Substitutions in a minibinder against dephospho-CoA kinase

The target is dephospho-CoA kinase from Candidatus Uhrbacteria: MNPRMIGLTGNMGCGKSTVAELLAKFPDVVVYNTDLIWREMLNERFVRDYVRFLIGGHVYIDGVPQIGAISEVIFADDEKRTTLESFAALHVMAEIMFRVGKQPEKIHVIENAILFEVGAEKYFIDLREIIVVACDEEEQLRRVLAREIPGRPNLTRAQFDARVAKQWPQEKKIALATHVIDTFCSLPELERRVKDLHAQLVGEKS

The starting minibinder is: MRRFFRFLFVALILALERGNDDFEEVAREVIEEFDAEDDEEKIEEALEESEEEKEREGLSLRQLIYRLVLRAIELLSDDDDD

Computed backbone of the complex, before any changes:
């Protein structure tokens, strides 16, 4: 009756999404992408009304949320960013709780890039297991600057540095992790590391 | 039912953050808001079972909310699936 919930986090460029995808391949694991859930929620009336109140009406055009516009406002205003992040974490967690309740027997992995920064442990209730995805900082930078996202320019070094400044240092996250997985390796080796991680999770009591 | 459970969870957590631990009253307000009175008995059952677990296991009030919402989802989802 007490479903097992595990946090999955990591700083920008560390390969968190790759680890999440590999974990999702195990039939006893469900992975929740909190960014995708939040983006779906932006289309709900009560969320739209709150976001327009907090951020501004310009971030919706013909009822369609403008993700870039929201990002610009919260990047420049720490109070609005913190407020929106707390609201989002609470409501995204509420949706995840509903989904967890439908499959209580599985291992539930909550993928969230700002898990520590937003203080999401107060919303995820006794989140005792946290997987931190780690990577060498130089490799992190290399991956982010080289990333090709269709329709989006690559980040400059200055943009990378500004975003990193808003995240906890990786070492602080590692110190609080119950599991650490380092992605500074080949993809086949990462697959082996994720397989070992899964076996460890299956062998542990929640 | 998804919106109901989401609001129930949010309302309970926000109540706890404001120092209000009358979760029965909070749940009743959400039930009334969603016109979910037909489900009230199962939600009260979930609350009673979660309070018993809290006493038995020494759970915090935050853990009580977690157990309550998950149990309510189980009780009400089983009816829909039958």
């Amino acid at each position: 009756m007490n479903p097992r919930m595990i946090g999955l986090t990591g700083n920008m460029g560390c390969g968190k999404s790759t680890v999440a995808e590999l974990l999702a391949k195990f039939p006893d694991v469900v992975v929740y992408n909190t960014d995708l859930i939040w983006r779906e929620m932006l289309n709900e009336r009560f969320v739209r009304d709150y976001v327009r109140f907090l951020i501004g009406g310009h971030v919706y055009i013909d009822g369609v949320p403008q993700i870039g516009a929201i990002s610009e406002v919260i990047f420049a205003d720490d109070e609005k960013r913190t407020t929106l992040e707390s609201f989002a974490a609470l409501h995204v967690m509420a949706e995840i709780m509903f989904r967890v309740g439908k499959q209580p027997e599985k291992i539930h992995v909550i993928e969230n890039a700002i898990l520590f920064e937003v203080g999401a442990e107060k919303y995820f209730i006794d989140l005792r297991e946290i997987i931190v995805v780690a990577c060498d900082e130089e490799e992190q930078l290399r991956r982010v600057l080289a990333r090709e996202i269709p329709g989006r320019p690559n980040l400059t070094r200055a943009q990378f540095d500004a975003r990193v400044a808003k995240q906890w240092p990786q070492e602080k996250k590692i110190a609080l992790a119950t599991h650490v997985i380092d992605t500074f390796c080949s993809l086949p080796e990462l697959e082996r590391r994720v397989k070992d991680l899964h076996a460890q999770l299956v062998g542990e009591k929640s | 039912m998804r919106r109901f459970f989401r609001f129930l969870f949010v309302a309970l957590i926000l109540a706890l953050e404001r120092g209000n631990d009358d979760f029965e009253e909070v749940a009743r307000e959400v039930i009334e808001e969603f016109d979910a009175e037909d489900d009230e008995e199962k939600i009260e059952e979930a609350l009673e079972e979660s309070e018993e677990e809290k006493e038995r296991e020494g759970l915090s009030l935050r853990q009580l909310i977690y157990r309550l919402v998950l149990r309510a989802i189980e009780l009400l989802s089983d009816d829909d699936d039958d």

All structures and binding outcomes here come from computation, not experiment.

Q: The starting design is the first reference. Its F9 lies against target L90, M93, A94, M97 and I125, V10 against target L90 and H91, and R67 against target N2. What does F9L+V10W+R67K do?

A: The modelled interaction gets much weaker, and the variant cannot be placed reliably. Losing a ring at 9 or crowding position 10 may spoil the fit of helix 1.

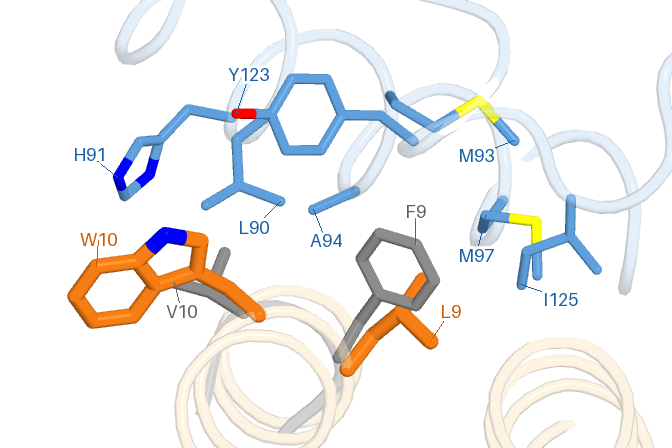
F9L+V10W overlaid on the reference pose near target L90, H91 and M97, with old side chains gray, new ones orange and target residues blue. Only one of the repeated predictions is pictured each time, with dashes for its possible hydrogen bonds; the text follows the consensus of the predictions, so the two can differ.

Q: Binder L14 touches target L90. On helix 4, L70 meets target P3, M97 and V100, and I73 meets target F98 and G101. How does L14Y+L70M+I73S fare?

A: It is far inferior by the score. Y14 keeps its partner, but M70 loses target V100. S73 hydrogen-bonds to the target's F98 backbone yet loses G101, suggesting that a small polar group cannot replace isoleucine's packing.

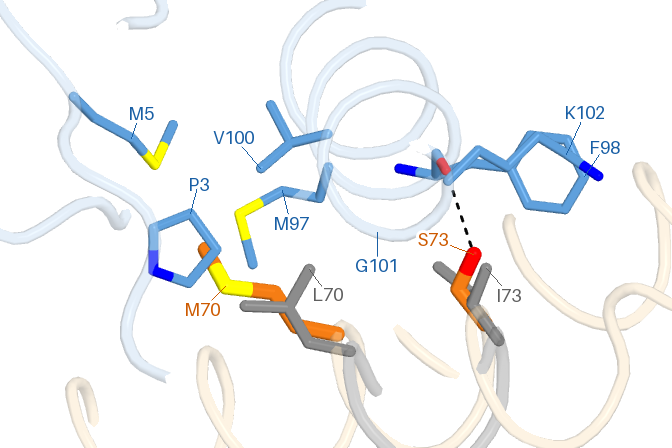
L70M+I73S near target M97, F98, V100 and G101.

Q: On helix 4, Y66 hydrogen-bonds to the target's P3 backbone and touches its M5, M97 and I125, while L68 and E74 lack steady partners. What follows from Y66F+L68F+E74M?

A: The set is predicted to be helpful and becomes the reference. F66 loses the hydrogen bond but keeps its packing and adds target D126, while F68 still has no partner. M74 reaches target P3, G101 and P104, and this added nonpolar contact may contribute, though no substitution is isolated.

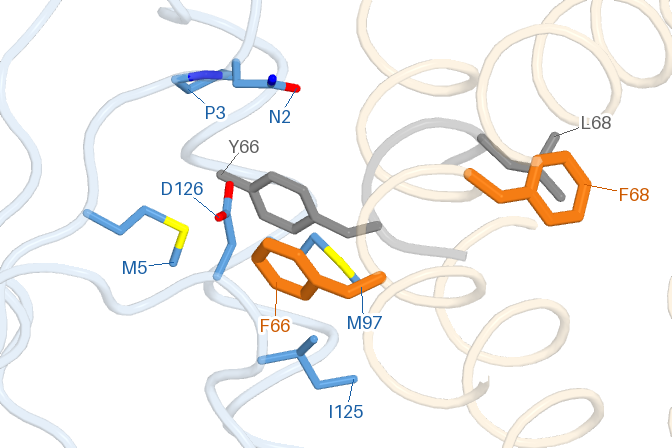
Y66F+L68F with target P3, M5, M97 and I125.

Q: Binder E52 has no lasting contact, Q63 touches target I125, and L70 meets target P3, M97 and V100. What about E52R+Q63R+L70M?

A: It is predicted to be harmless but no gain, so the reference stays. R63 hydrogen-bonds to the target's F124 backbone, R52 remains free, and M70 keeps leucine's partners, suggesting that either side chain fits there.

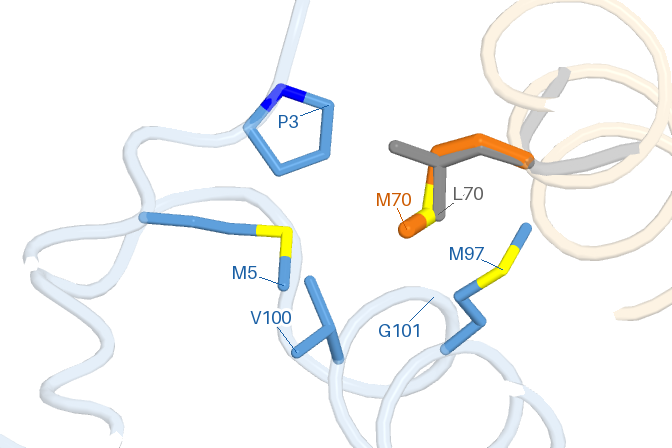
L70M beside target P3, M97 and V100.

Q: Binder R6 forms salt bridges with target E44 and E95 and contacts its H91 and A94. S77, in a loop, hydrogen-bonds to target K102, and L70 sits as before. How does R6M+L70M+S77A compare?

A: The modelled interaction gets stronger, making this the reference. M6 lies against target M41, F46, H91, A94 and E95, while binder R2 picks up the E44 bridge. M70 keeps the same partners and A77 loses the hydrogen bond. Methionine plausibly suits the partly nonpolar patch around position 6, though the credit belongs to the set.

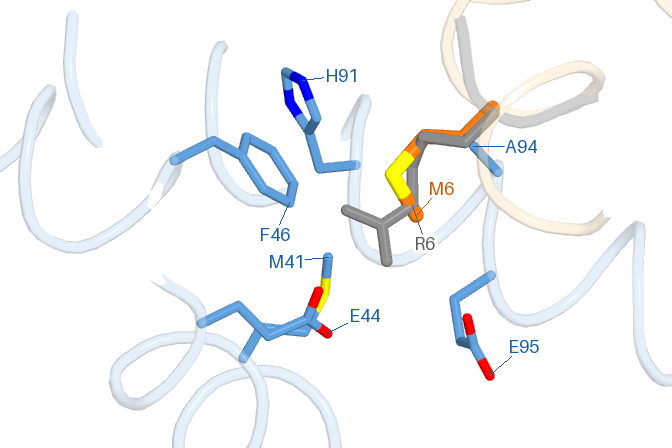
R6M among target M41, E44, F46, H91 and E95.

Q: On helix 4, R67 rests on target N2, R71 grazes it, and V69 touches target M97. What comes of R67T+V69L+R71K?

A: This is predicted to be very harmful. T67 and L69 only brush their partners, K71 has none, and binder M6 loses target M41 and F46. The distant losses suggest that the whole binder shifts.

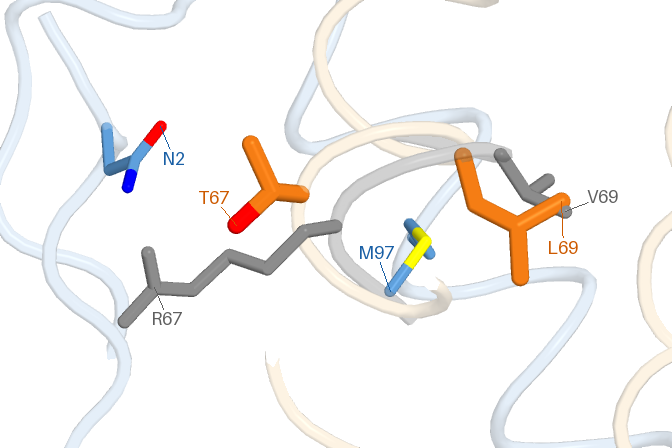
R67T+V69L near target N2 and M97.

Q: Binder R2 pairs with target E44 and E95 and touches its F98. E53 hydrogen-bonds to target N2, and R62 skims target E121 and K122. What does R2F+E53D+R62L do?

A: By the score it is far inferior, with no dependable placement. Phenylalanine cannot form arginine's salt bridges, which is one likely cost.

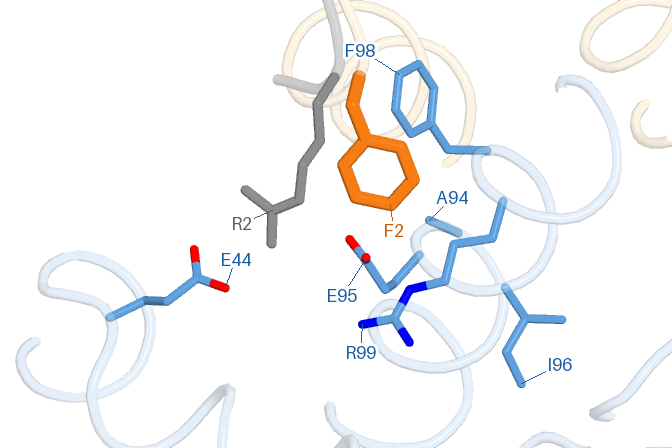
R2F overlaid on the reference pose near target E44, E95 and F98.

Q: Binder V10 touches target L90 and H91, F66 touches target M5 and M97, and M70 touches target P3, M97 and V100. How does V10I+F66Y+M70F fare?

A: The modelled interaction gets much weaker. I10 adds target A94, F70 adds target M5, and Y66 hydrogen-bonds to the target's Y123 backbone. However, binder M6 loses target M41 and F46, so the extra bulk may unseat helix 1.

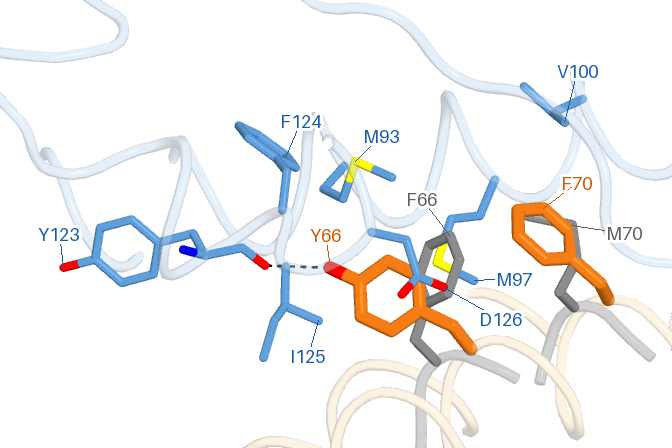
F66Y+M70F near target M97, V100, Y123 and I125.

Q: Binder I13 leans on target L90, while A46 and Q63 have no steady partners in this reference. What happens with I13M+A46I+Q63R?

A: The variant is about level by the score and is not kept. M13 and R63 both reach target F124, and I46 stays free. Losses elsewhere, including binder E53's hydrogen bond to target N2, may offset the gains.

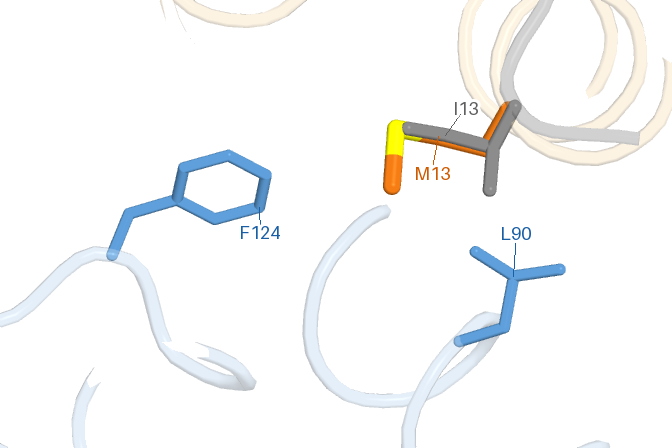
I13M beside target L90 and F124.

Q: Binder R3 and M6 both touch target F46, M6 also meets target M41, H91, A94 and E95, and M70 covers target P3, M97 and V100. What about R3Y+M6R+M70L?

A: It is inferior by the score. R6 regains its salt bridges but gives up target M41, F46 and H91, Y3 only grazes target E44, and L70 keeps the same partners. Nonpolar cover around target F46 may matter more than extra charge pairing.

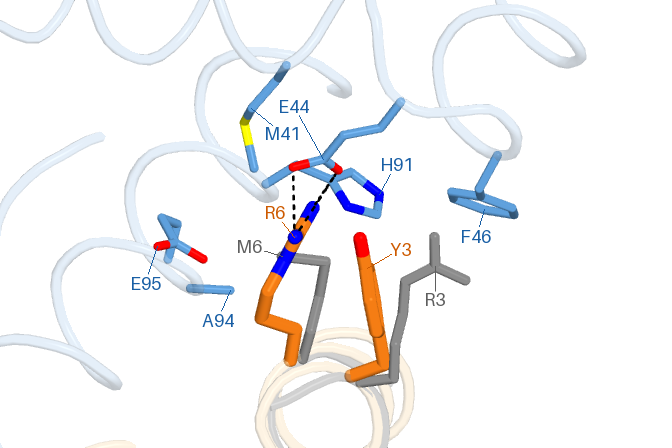
R3Y+M6R near target M41, E44, F46 and E95.

Q: Binder V10 meets target L90 and H91, I73 meets target M97, F98 and G101, and M74 meets target P3, G101 and P104. What does V10F+I73N+M74R do?

A: The set is predicted to be very harmful, and no trustworthy complex emerges. Polar groups at 73 and 74 may undo nonpolar packing, and a ring may crowd position 10.

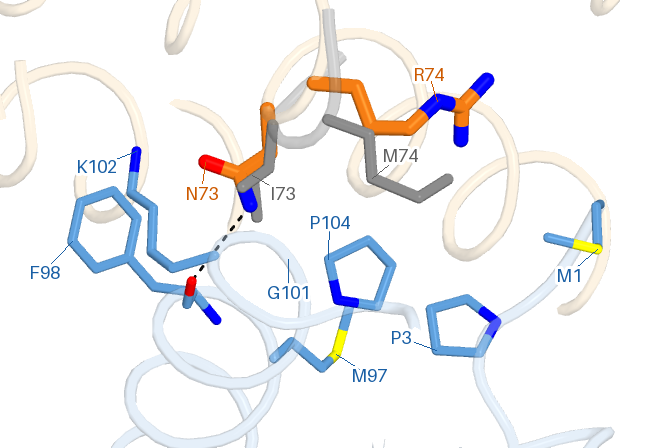
I73N+M74R with target P3, F98, G101 and P104.

Q: Binder M6 covers the patch around target F46, F9 contacts target M93, A94 and M97, and R67 touches target N2. How does M6E+F9K+R67P compare?

A: The modelled interaction gets far weaker, leaving the binder's position uncertain. Charges on nonpolar surfaces, repulsion from target E95, or proline disrupting helix 4 could each be responsible.

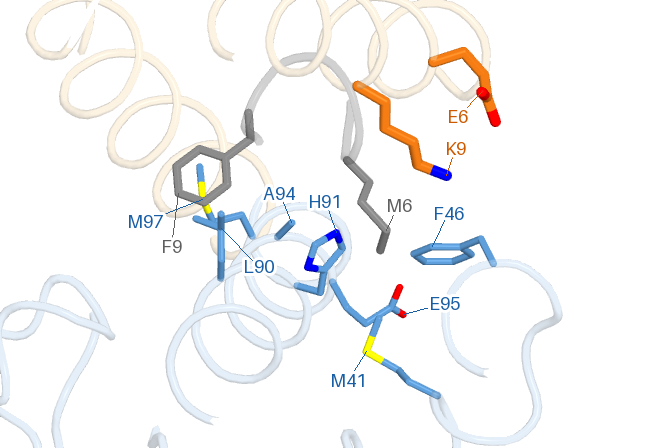
M6E+F9K overlaid on the reference pose near target F46, A94, E95 and M97.

Q: Binder E57 has no regular partner, V69 touches target M97, and I73 lies over target M97, F98 and G101. What follows from E57T+V69L+I73W?

A: The variant is far inferior by the score and cannot be positioned with confidence. Tryptophan may be too large for the close approach to target G101, though V69L also appeared in an earlier loss.

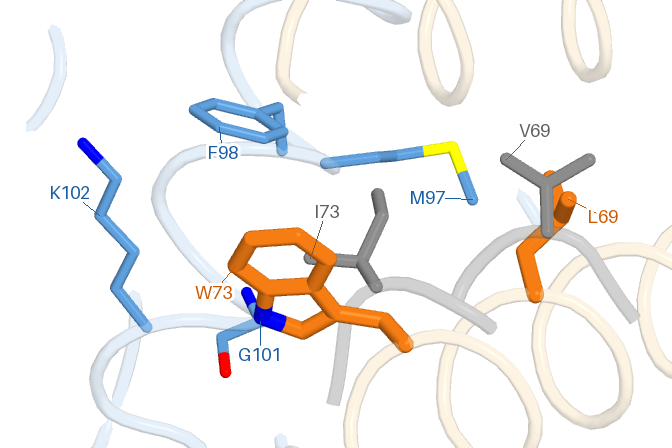
V69L+I73W with target M97, F98 and G101.

Q: Along helix 4, F66 meets target M5 and M97, R67 meets target N2, and M74 meets target P3, G101 and P104. What about F66L+R67L+M74V?

A: These substitutions are predicted to be very harmful, and the new contacts are uncertain. All three side chains shrink, so they may no longer reach their partners.

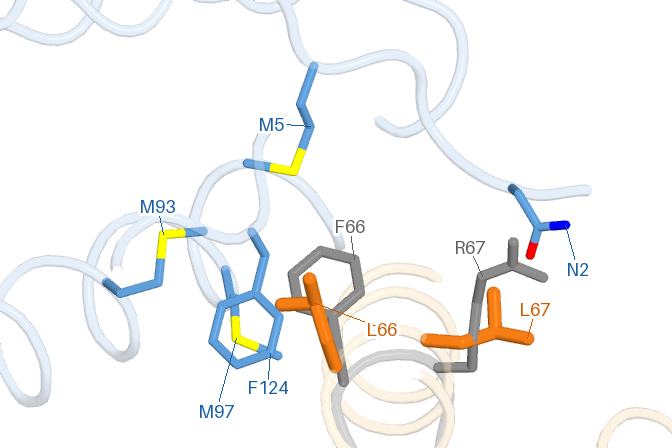
F66L+R67L overlaid on the reference pose near target N2, M5 and M97.

Q: Binder I13 touches target L90, R62 brushes target E121 and K122, and I73 covers target M97, F98 and G101. How does I13V+R62M+I73Y fare?

A: The modelled interaction gets much weaker, with no reliable arrangement. A ring at 73 again accompanies a loss, consistent with limited room, although the other substitutions may contribute.

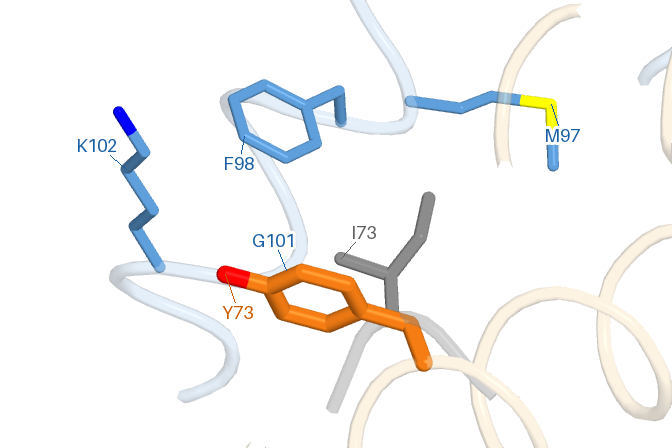
I73Y with target M97, F98, G101 and K102.

Q: Binder R2 bridges to target E44 and E95, while E53 and R67 both engage target N2. What does R2M+E53D+R67Q do?

A: It is far inferior by the score, and its placement is unresolved. Methionine removes the charge facing the target's glutamates, and the shorter D53 and Q67 may fall short of target N2.

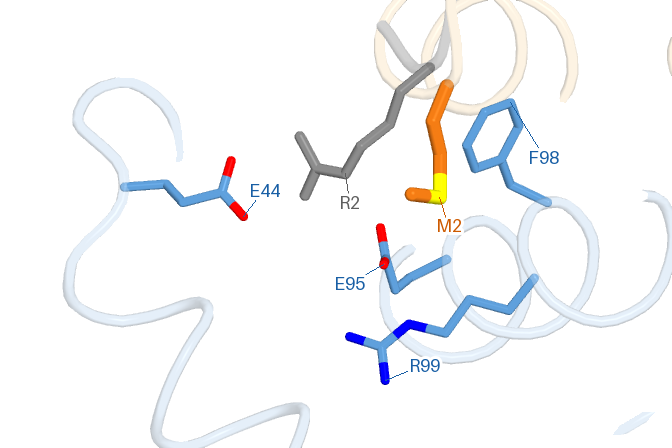
R2M overlaid on the reference pose near target E44, E95 and F98.

Q: Binder R2 holds those same salt bridges, L14 grazes target L90, and F66 rests on target M5 and M97. What comes of R2M+L14R+F66L?

A: The combination is predicted to be very harmful and yields no convincing complex. Lost charge pairing and aromatic packing are plausible causes, but neither R2M nor F66L is tested alone.

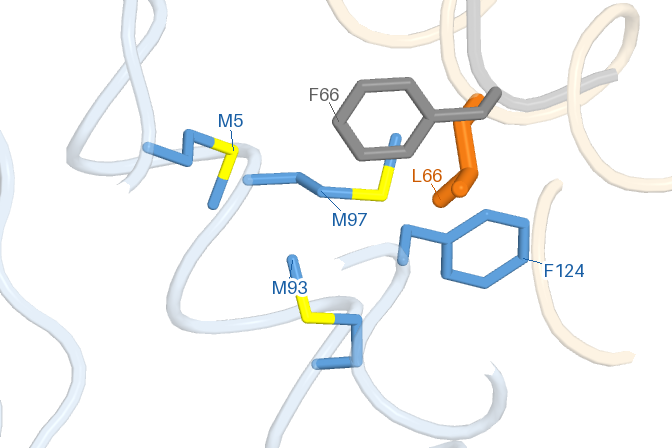
F66L overlaid on the reference pose near target M5, M93 and M97.

Q: Binder E53 hydrogen-bonds to target N2, F66 touches target M5 and M97, and I73 touches target M97, F98 and G101. How does E53L+F66Y+I73M compare?

A: The modelled interaction gets much weaker. Y66 adds target I125 and D126, but L53 leaves target N2, and neither M73 nor M74 holds target G101. These losses may outweigh the added packing.

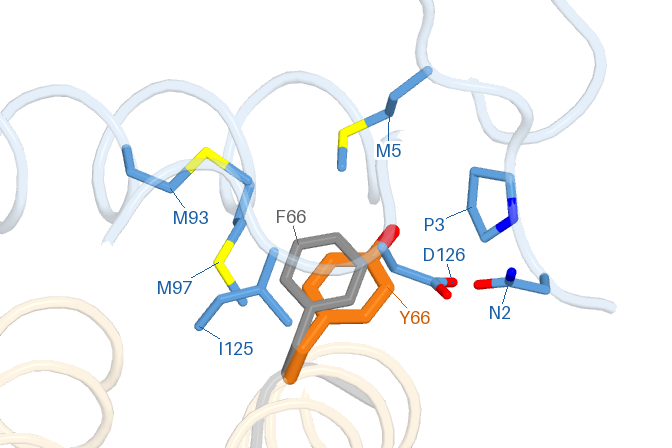
F66Y among target M5, M97, I125 and D126.

The best design by the score carries Y66F+L68F+E74M and R6M+L70M+S77A: MRRFFMFLFVALILALERGNDDFEEVAREVIEEFDAEDDEEKIEEALEESEEEKEREGLSLRQLIFRFVMRAIMLLADDDDD

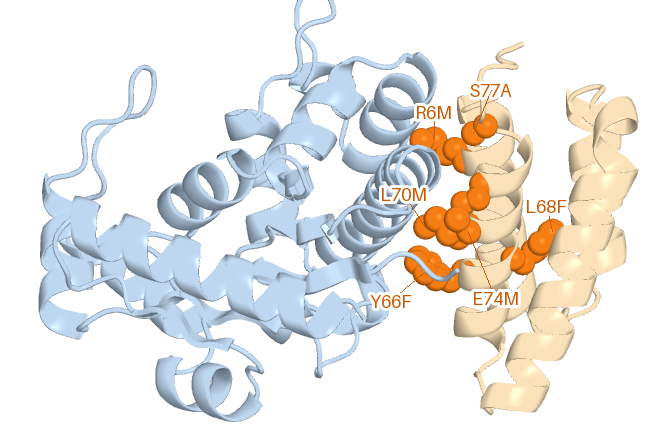
The final complex, with the target pale blue, the binder pale orange and side chains that differ from the start as orange spheres.

The predictions favor a binder that lays helices 1 and 4 against the target helix spanning L90 to K102. On helix 1, they favor arginine at 2 for target E44 and E95, methionine at 6 for target M41 and F46, phenylalanine at 9 for target M93, A94 and M97, and a compact valine at 10.

On helix 4, they favor phenylalanine at 66 against target M5 and M97, valine at 69, methionine or leucine at 70, isoleucine at 73 over target F98 and G101, and methionine at 74 reaching target P3 and P104. Binder E53 and R67 supply polar partners for target N2.

Because substitutions come in groups, these preferences are inferences. The predictions argue against removing the charge at 2, putting charges at 6, 9 or 74, enlarging 10 or 69, replacing F66 or I73, and adding local contacts at the expense of those already in place.